# Designing a minibinder for a DUF1572 domain-containing protein

A protein surface that mixes hydrocarbon with polar groups poses a chemical problem. A binder has to cover the nonpolar parts closely, yet every polar group it shields from water needs a replacement partner. The site studied here, on a DUF1572 domain-containing protein from the Bacteroidota/Chlorobiota group, was such a surface, built from helices and neighboring loops.

Target sequence: MATKYTDNLRKLFRNYKSLSERAMAQLDNSQMHWRRDEHSNNVATIAKHMAGNMISRFTNFLTEDGEKPWRNRESEFDDDFSSREQLMDYWEKGWQCLFDAIEPLTDEGLDRTVKIRNEPHTVLEALNRQLTHYAYHAGQIVLLAKMQKGAEFESLSIPRGKSEEFNARMFS

Starting minibinder, 70 residues: PSLAEVIQAIFDEYGDNVAGIMMALAAYILDQIENESPELSELIDIFLRANDPEEFVAGARDYLEELKRQ

The two are predicted to dock like this:
């Protein structure tokens, strides 16, 4: 069974999880909860929302609508976990739900139809929708971390001033 | 180039490709955050307040039109 596309999707989801986690790892607890203003999300609510979205979309991914009747989407933006550990446990639950759902997929399954809020999507379209959605939120997490760390922020790509060292390693 | 010119160029390049527009605008914000201007601050606010990429791109489009009227 061909898996070129689905292998790449699994890799991209893992990359966005890793990017988000490397940004969050640089933050202390107060920085996880910092807001730019009263109308903005913070890192904690973004991570909570991502996990809640994943659990909704990917529980019984191929057989149930991606918007579950038990989902409380509004609560995903409430910064109400009692600890960073509780938040990160929920984060891992969301990603595990996603990876469990996409683990058995092959490229041949991508034409199958699923629904999100009763709107038909191919599996391909649904997965691309979620990839874009999580890339967006990973970007928000990175920006919030960078704003709070300033010059102390450890680059998640090639560190400033280290391009030659990185390239030497990669091209050797 | 002005912020309006940057945003316009991104919309011109990607057309109706929401993911492409979102990624290009986000990359620009991340690159320029150390040189934050009042205009960039408004785009950052739009980026951080939106709950999905479609909302962000729609907000950026409205903001581009506002910038062009100045």
């Amino acid at each position: 069974m061909a898996t070129k596309y689905t292998d790449n999707l699994r890799k991209l989801f893992r990359n966005y999880k890793s990017l988000s986690e490397r940004a969050m790892a640089q933050l202390d607890n107060s920085q996880m909860h910092w807001r730019r203003d009263e109308h903005s999300n913070n890192v904690a609510t973004i991570a909570k929302h991502m996990a809640g979205n994943m659990i909704s979309r990917f529980t019984n991914f191929l057989t149930e609508d991606g918007e579950k009747p038990w989902r409380n989407r509004e609560s995903e933006f409430d910064d109400d976990f009692s600890s960073r550990e509780q938040l990160m446990d929920y984060w891992e639950k969301g990603w595990q739900c996603l990876f469990d759902a996409i683990e058995p997929l092959t490229d041949e399954g991508l034409d199958r139809t699923v629904k999100i809020r009763n709107e038909p999507h191919t599996v391909l379209e649904a997965l691309n929708r979620q990839l874009t959605h999580y890339a967006y939120h990973a970007g928000q997490i990175v920006l919030l971390a960078k704003m709070q760390k300033g010059a102390e922020f450890e680059s998640l790509s090639i560190p400033r001033g280290k391009s030659e060292e990185f390239n030497a390693r990669m091209f050797s | 180039p002005s912020l309006a010119e940057v945003i316009q160029a991104i919309f011109d390049e990607y057309g109706d490709n929401v993911a492409g527009i979102m990624m290009a605008l986000a990359a620009y914000i991340l690159d320029q955050i150390e040189n934050e201007s009042p205009e960039l601050s408004e785009l950052i606010d739009i980026f951080l307040r939106a709950n999905d990429p479609e909302e962000f791109v729609a907000g950026a489009r409205d903001y581009l039109e506002e910038l062009k009227r100045q």

All structures and effects on binding described here came from a prediction model, and none from a laboratory measurement. In each trial a script changed several binder residues at once, and the variant was compared with the parent, the best design up to that point.

## Helix 3 and the loop after it

Trial 1 combined L30H, L48T and A50L, and scored far below the parent. Binder Leu48, in helix 3, had packed against target Arg36, Gln140, Leu143 and Leu144, whereas the shorter, more polar threonine only grazed this patch. In helix 2, His30 kept the leucine's packing on target Val142 and Leu143 and hydrogen-bonded to Gly139 and Lys146. In the loop, Leu50 added a backbone hydrogen bond to target Tyr136 beside the existing one to Gln140. The new polar contacts may have been poor compensation for the lost packing at position 48.

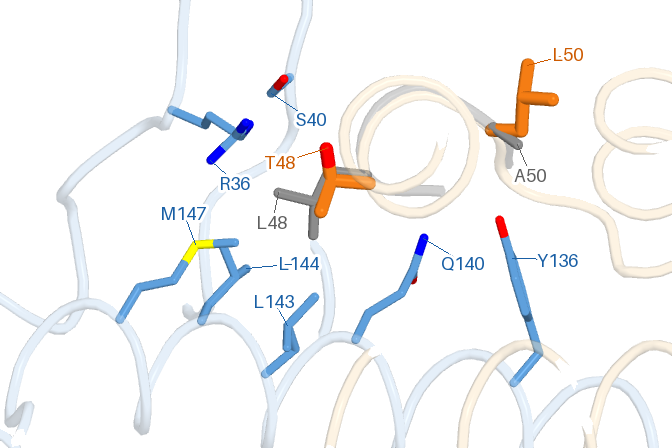
L48T and A50L are shown near target Arg36, Tyr136, Gln140, Leu143 and Leu144, with old side chains gray, new ones orange and target residues blue. In every panel, a dashed line is a polar contact in that particular model; the text goes by what most predictions agree on, which may be fewer bonds.

In trial 2, A19P with L48A was predicted to weaken binding greatly. Alanine's methyl group fell short of the two target leucines and only brushed Ser40, Asn41 and Gln140. Binder Pro19 rested on target Thr132 as alanine had, but proline lacks a backbone NH and may have strained helix 2. Either change could have been responsible.

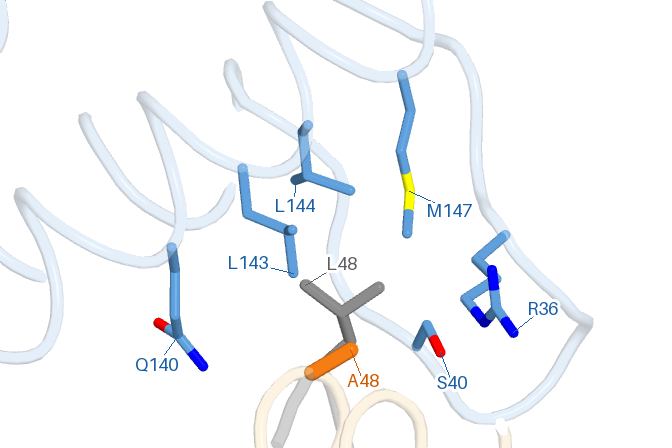
L48A is shown with target Arg36, Ser40, Gln140, Leu143 and Leu144.

Trial 3 introduced I44E, L48W and A50F, and predicted affinity was much lower. The model could not place this variant reliably, so its contacts were unknown. In the parent, binder Ile44 of helix 3 lay against target Arg36, while Leu48 and Ala50 both met Gln140. Two large rings so close together may have crowded the interface.

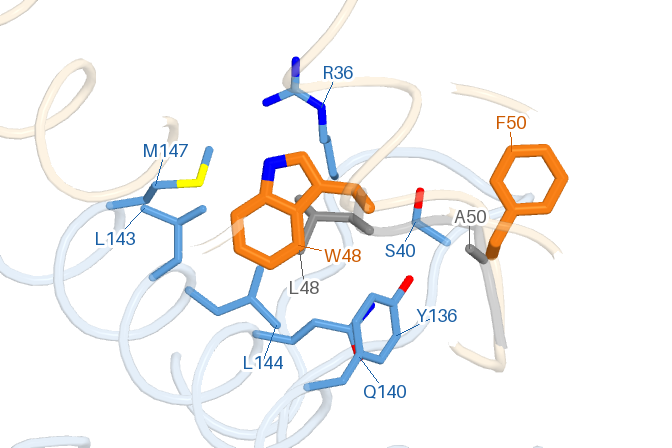
L48W and A50F are shown with target Arg36, Tyr136, Gln140, Leu143 and Leu144.

## The Thr132 and Arg36 flanks

Trial 4, with A19H, M22W and I44L, was far inferior by the score. Binder His19 added a hydrogen bond to target Thr132. Also in helix 2, Met22 had covered target Thr132 and Tyr136, while tryptophan lay on Ala135 and Tyr136. Leu44 kept its contact with target Arg36 and reached Leu143 and Met147. However, binder Leu30 lost its contacts with target Val142 and Lys146, and Leu48 came away from Gln140, suggesting that the new shapes had disturbed the fit elsewhere.

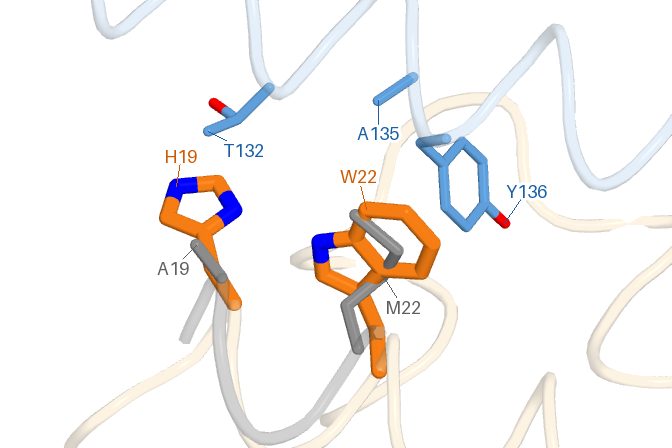
M22W and A19H are shown with target Thr132, Ala135 and Tyr136.

The changes in trial 5, I44L and R49K, were predicted to be very harmful. At the end of helix 3, Lys49 preserved the salt bridge to target Asp37 but lacked arginine's packing on His39. Leu44 left target Arg36 for Leu143 and Met147. Arg36 also lost its salt bridge with binder Glu36 and its packing with Leu48, though it gained a hydrogen bond with binder Ser41. Chemically conservative changes had rearranged this flank, which probably contributed to the decline.

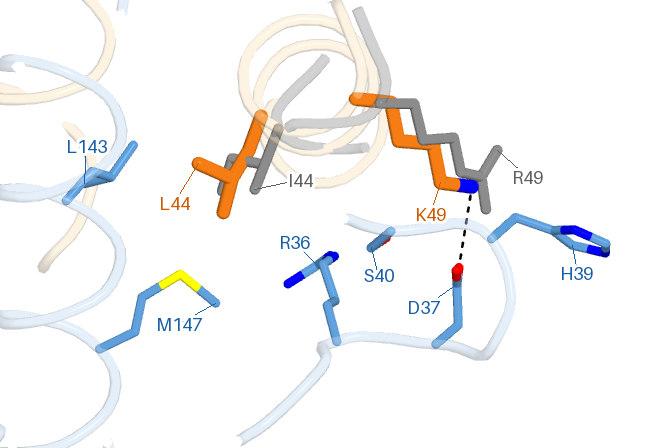
R49K and I44L are shown with target Arg36, Asp37, His39, Leu143 and Met147.

## Around Tyr136 and Gln140

Trial 6 brought together M23F, A26M and A50G, and was predicted to strengthen binding. In helix 2, Met23 had only skimmed target Tyr16 and Ala135, whereas phenylalanine packed on Ala135. Ala26 had made no lasting contact, and the longer methionine reached target Tyr136. Gly50 formed backbone hydrogen bonds to both target Tyr136 and Gln140, where alanine had bonded only to Gln140. Nearby, binder Asn51 gained a backbone hydrogen bond to target His49, although Leu30 lost touch with Val142.

Fuller nonpolar coverage and a more adaptable loop were both plausible reasons. The extra bond at position 50 was no guarantee, since Leu50 had made it too. All three changes were carried into the new parent.

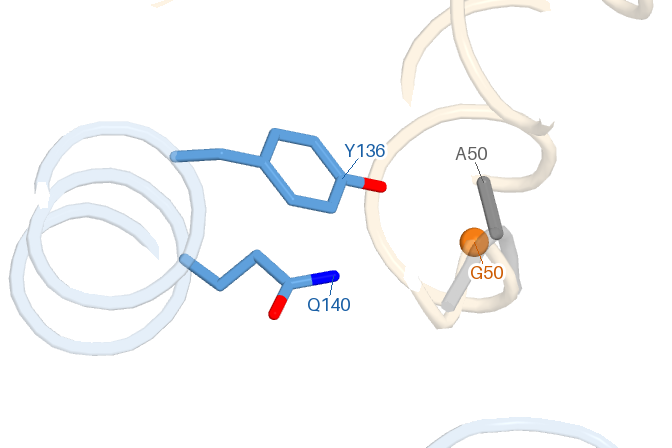
A50G is shown with target Tyr136 and Gln140.

In trial 7, M22K, F47M and L48V scored far below this parent. No dependable binding arrangement emerged, leaving only the old contacts to reason from. Binder Phe47, in helix 3, had spread across target Tyr136, Gly139, Gln140 and Leu143, a surface that flexible methionine might cover less well. Valine shortened the side chain at position 48, and lysine put a charge where Met22 had packed on target Thr132 and Tyr136.

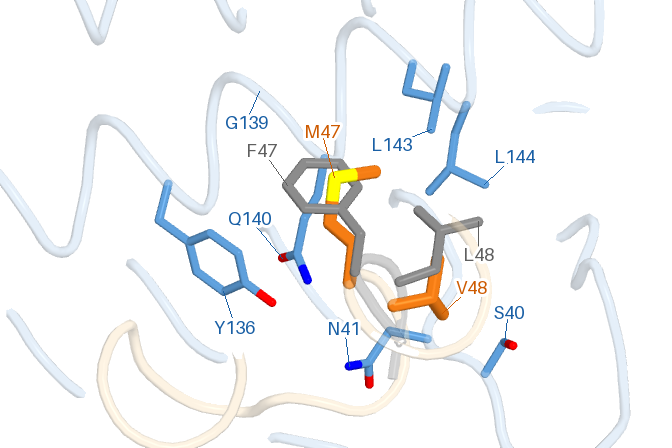
L48V and F47M are shown near target Tyr136, Gly139, Gln140, Leu143 and Leu144, with the variant superimposed on the parent's pose.

Trial 8 paired A19F with the reversal G50A, and predicted affinity was far lower. Restoring alanine removed the backbone hydrogen bond to target Tyr136. Phe19, despite its size, still packed only on target Thr132. Binder Phe23 and Met26 gained contacts with target Thr132 and Gly139, respectively, while Leu48 lost Gln140 and Pro53 lost Thr132. The result fitted a preference for glycine in the loop, but the ring at position 19 could equally have shifted the binder.

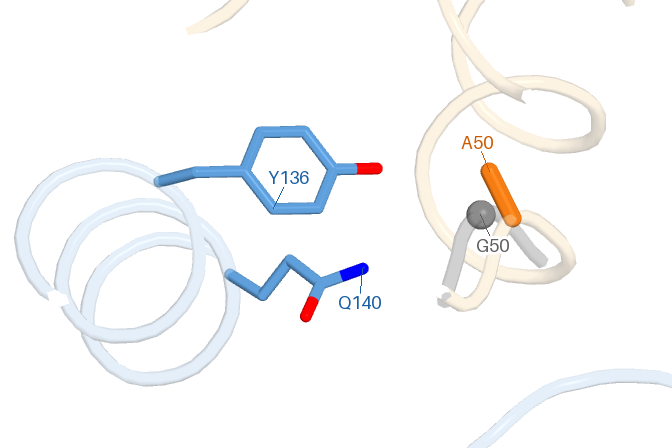
G50A is shown with target Tyr136 and Gln140.

## The charged rim

Trial 9 made the changes N17D and A24D, which were predicted to be helpful. Binder Ala24, in helix 2, had had no stable target contact, but aspartate formed a salt bridge with Arg160 in a target loop. Binder Phe23 now packed on the same arginine, and Met26 moved from target Tyr136 to Gly139. Binder Leu48 and Asn51 gave up backbone hydrogen bonds to target Asn41 and His49.

Arginine suited this pairing, since it offers a positive charge for a carboxylate and a flat face for a ring. The salt bridge was the likeliest source of the gain, although an indirect effect of loop residue Asp17, which made no steady target contact, could not be excluded. Both changes were kept in the new parent.

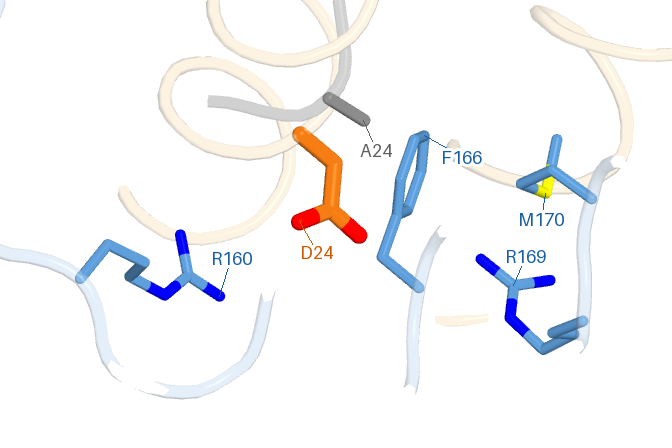
A24D is shown with target Arg160, Phe166, Arg169 and Met170.

For trial 10, E13R and N51D were predicted to be harmless, scoring about level with the parent. Position 13, in helix 1, stayed clear of the target with either charge. In the loop, Asp51 kept asparagine's packing on target Phe77 and its backbone bond to His137. It exchanged a hydrogen bond to target Asn41 for a salt bridge with Arg73 and a backbone bond to His49. These gains and losses may have balanced, and the parent was retained.

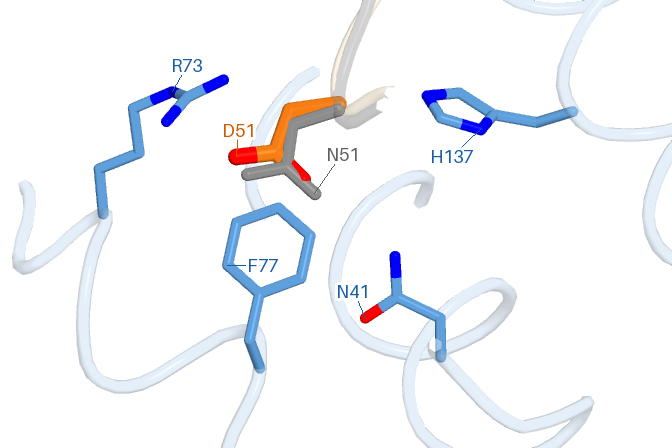
N51D is shown with target Asn41, Arg73, Phe77 and His137.

## The central face and its borders

Trial 11, F47Y with F56Y, was inferior to the parent by the score. Binder Tyr47 kept the phenylalanine's contacts and added hydrogen bonds to the target backbone at Tyr136, Gly139 and Gln140. Tyr56, in helix 4, packed on target Tyr136 as before. The contacts alone did not explain the decline. One possibility was that stripping water from the added hydroxyls cost more than the new bonds returned.

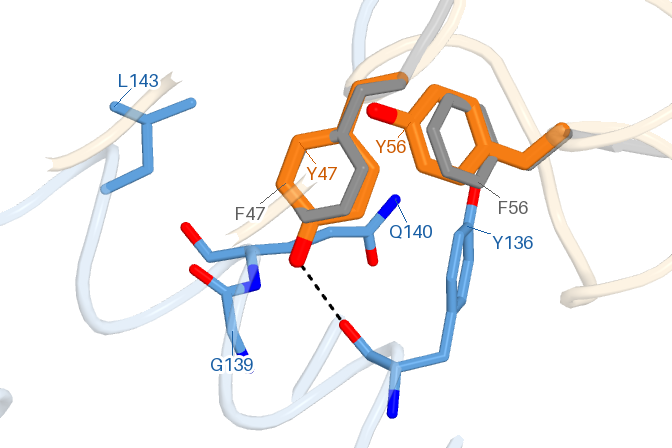
F47Y and F56Y are shown with target Tyr136, Gly139, Gln140 and Leu143.

In trial 12, L48F and N51Q were predicted to weaken binding sharply. Phe48 kept the leucine's partners, reached target Met147 and made backbone hydrogen bonds with Asn41. Gln51 traded the hydrogen bond to target Asn41 for one to Arg73. Farther away, binder Phe23 and Asp24 both lost target Arg160, and Met26 returned from Gly139 to Tyr136. The larger side chains may have tilted the binder, gaining local contacts at the expense of distant ones.

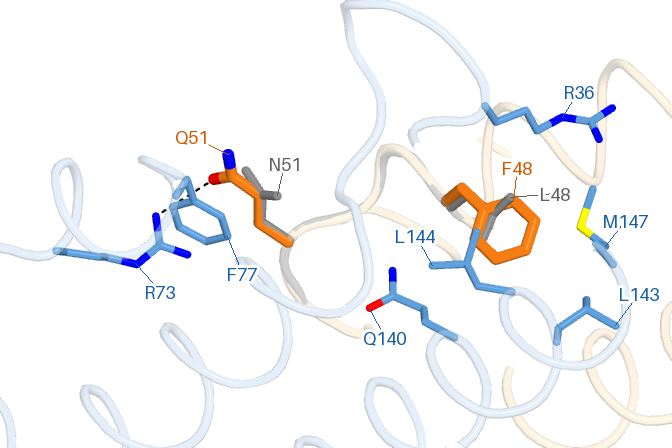
L48F and N51Q are shown with target Arg36, Arg73, Phe77, Gln140, Leu143 and Met147.

Trial 13 combined D24V, I44L and D52E, and was predicted to be strongly harmful. Uncharged Val24 could not form the salt bridge to target Arg160, and binder Phe23 lost that arginine too. Leu44 again added target Leu143 and Met147 to its Arg36 contact, while binder Arg49 left target His39. In the loop, Glu52 only brushed target Arg73, His133 and Tyr136, as aspartate had. Losing Arg160 was a plausible cause, but I44L had also appeared in two earlier low-scoring variants.

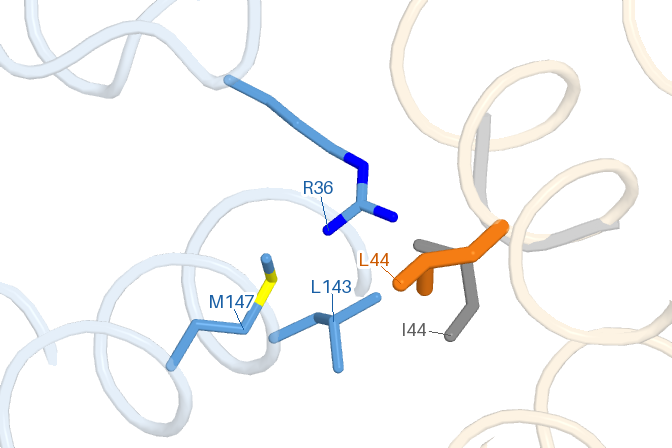
I44L is shown with target Arg36, Leu143 and Met147.

With A19T and Y28F, trial 14 left predicted affinity essentially unchanged. Binder Thr19 kept the packing on target Thr132 and added a hydrogen bond to it, and Asn51 regained its backbone bond to target His49. Position 28, in helix 2, had no lasting target contact with either ring. Position 19 thus appeared to tolerate a small polar side chain, and the parent stayed in place.

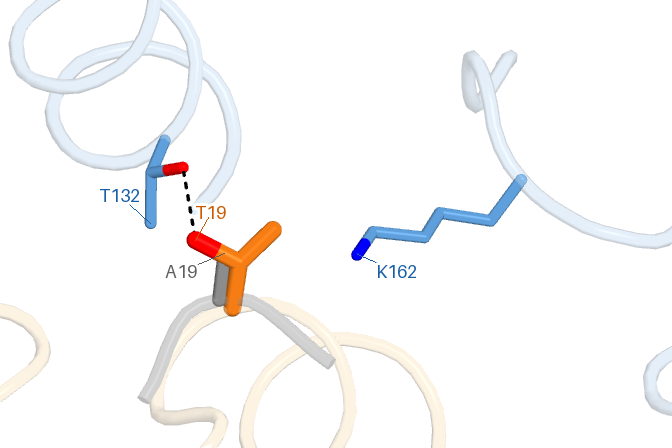
A19T is shown with target Thr132 and Lys162.

Trial 15 introduced E36K, D45P and F56I, and scored far below the parent. The model found no trustworthy placement for it. Binder Glu36, in a loop, and Asp45, in helix 3, had both formed salt bridges with target Arg36. Lysine reversed one charge, and proline removed the other while probably distorting the helix. Any relief of the repulsion between Asp45 and target Asp37 was apparently insufficient. Isoleucine also replaced the ring that had rested on target Tyr136.

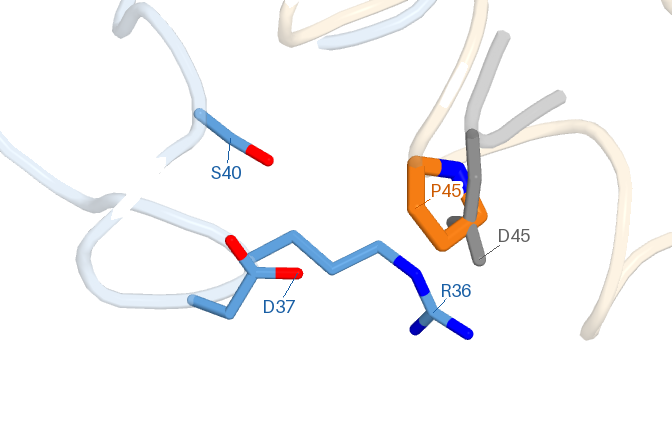
D45P is shown with target Arg36, Asp37 and Ser40.

## The interface as a whole

The best design was the product of trial 9 and carried N17D, M23F, A24D, A26M and A50G. It scored far above the starting design, and its interface was predicted with confidence.

Final sequence: PSLAEVIQAIFDEYGDDVAGIMFDLMAYILDQIENESPELSELIDIFLRGNDPEEFVAGARDYLEELKRQ

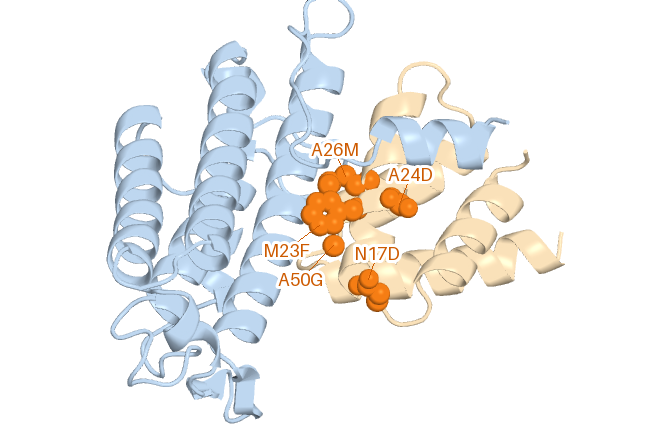
The whole final complex is shown with the target pale blue, the binder pale orange and the side chains that differ from the start as orange spheres.

Because changes always came in groups, the preferences at single positions remained inferences. At the center, the predictions favored binder Phe47 across target Tyr136, Gly139, Gln140 and Leu143, with Leu48 against Arg36, Gln140, Leu143 and Leu144. Every variant with a smaller or larger residue at position 48 scored far lower. Around this pair lay the nonpolar binder residues Met22, Phe23, Met26, Ile29, Leu30, Ile33, Ile44, Pro53 and Phe56. The favored designs had glycine at position 50, with its backbone bonded to target Tyr136 and Gln140, and a small residue at position 19 against Thr132.

At the rim, the predictions favored complementary charges: binder Asp24 for target Arg160, Glu36 and Asp45 for target Arg36, and Arg49 for target Asp37. Position 51 accepted asparagine or aspartate. The changes to avoid, as far as these predictions went, were bulky residues at positions 19 and 50, proline in the contacting helices, leucine at 44, tyrosine at 47 and 56 together, and removal of the acids facing the two target arginines.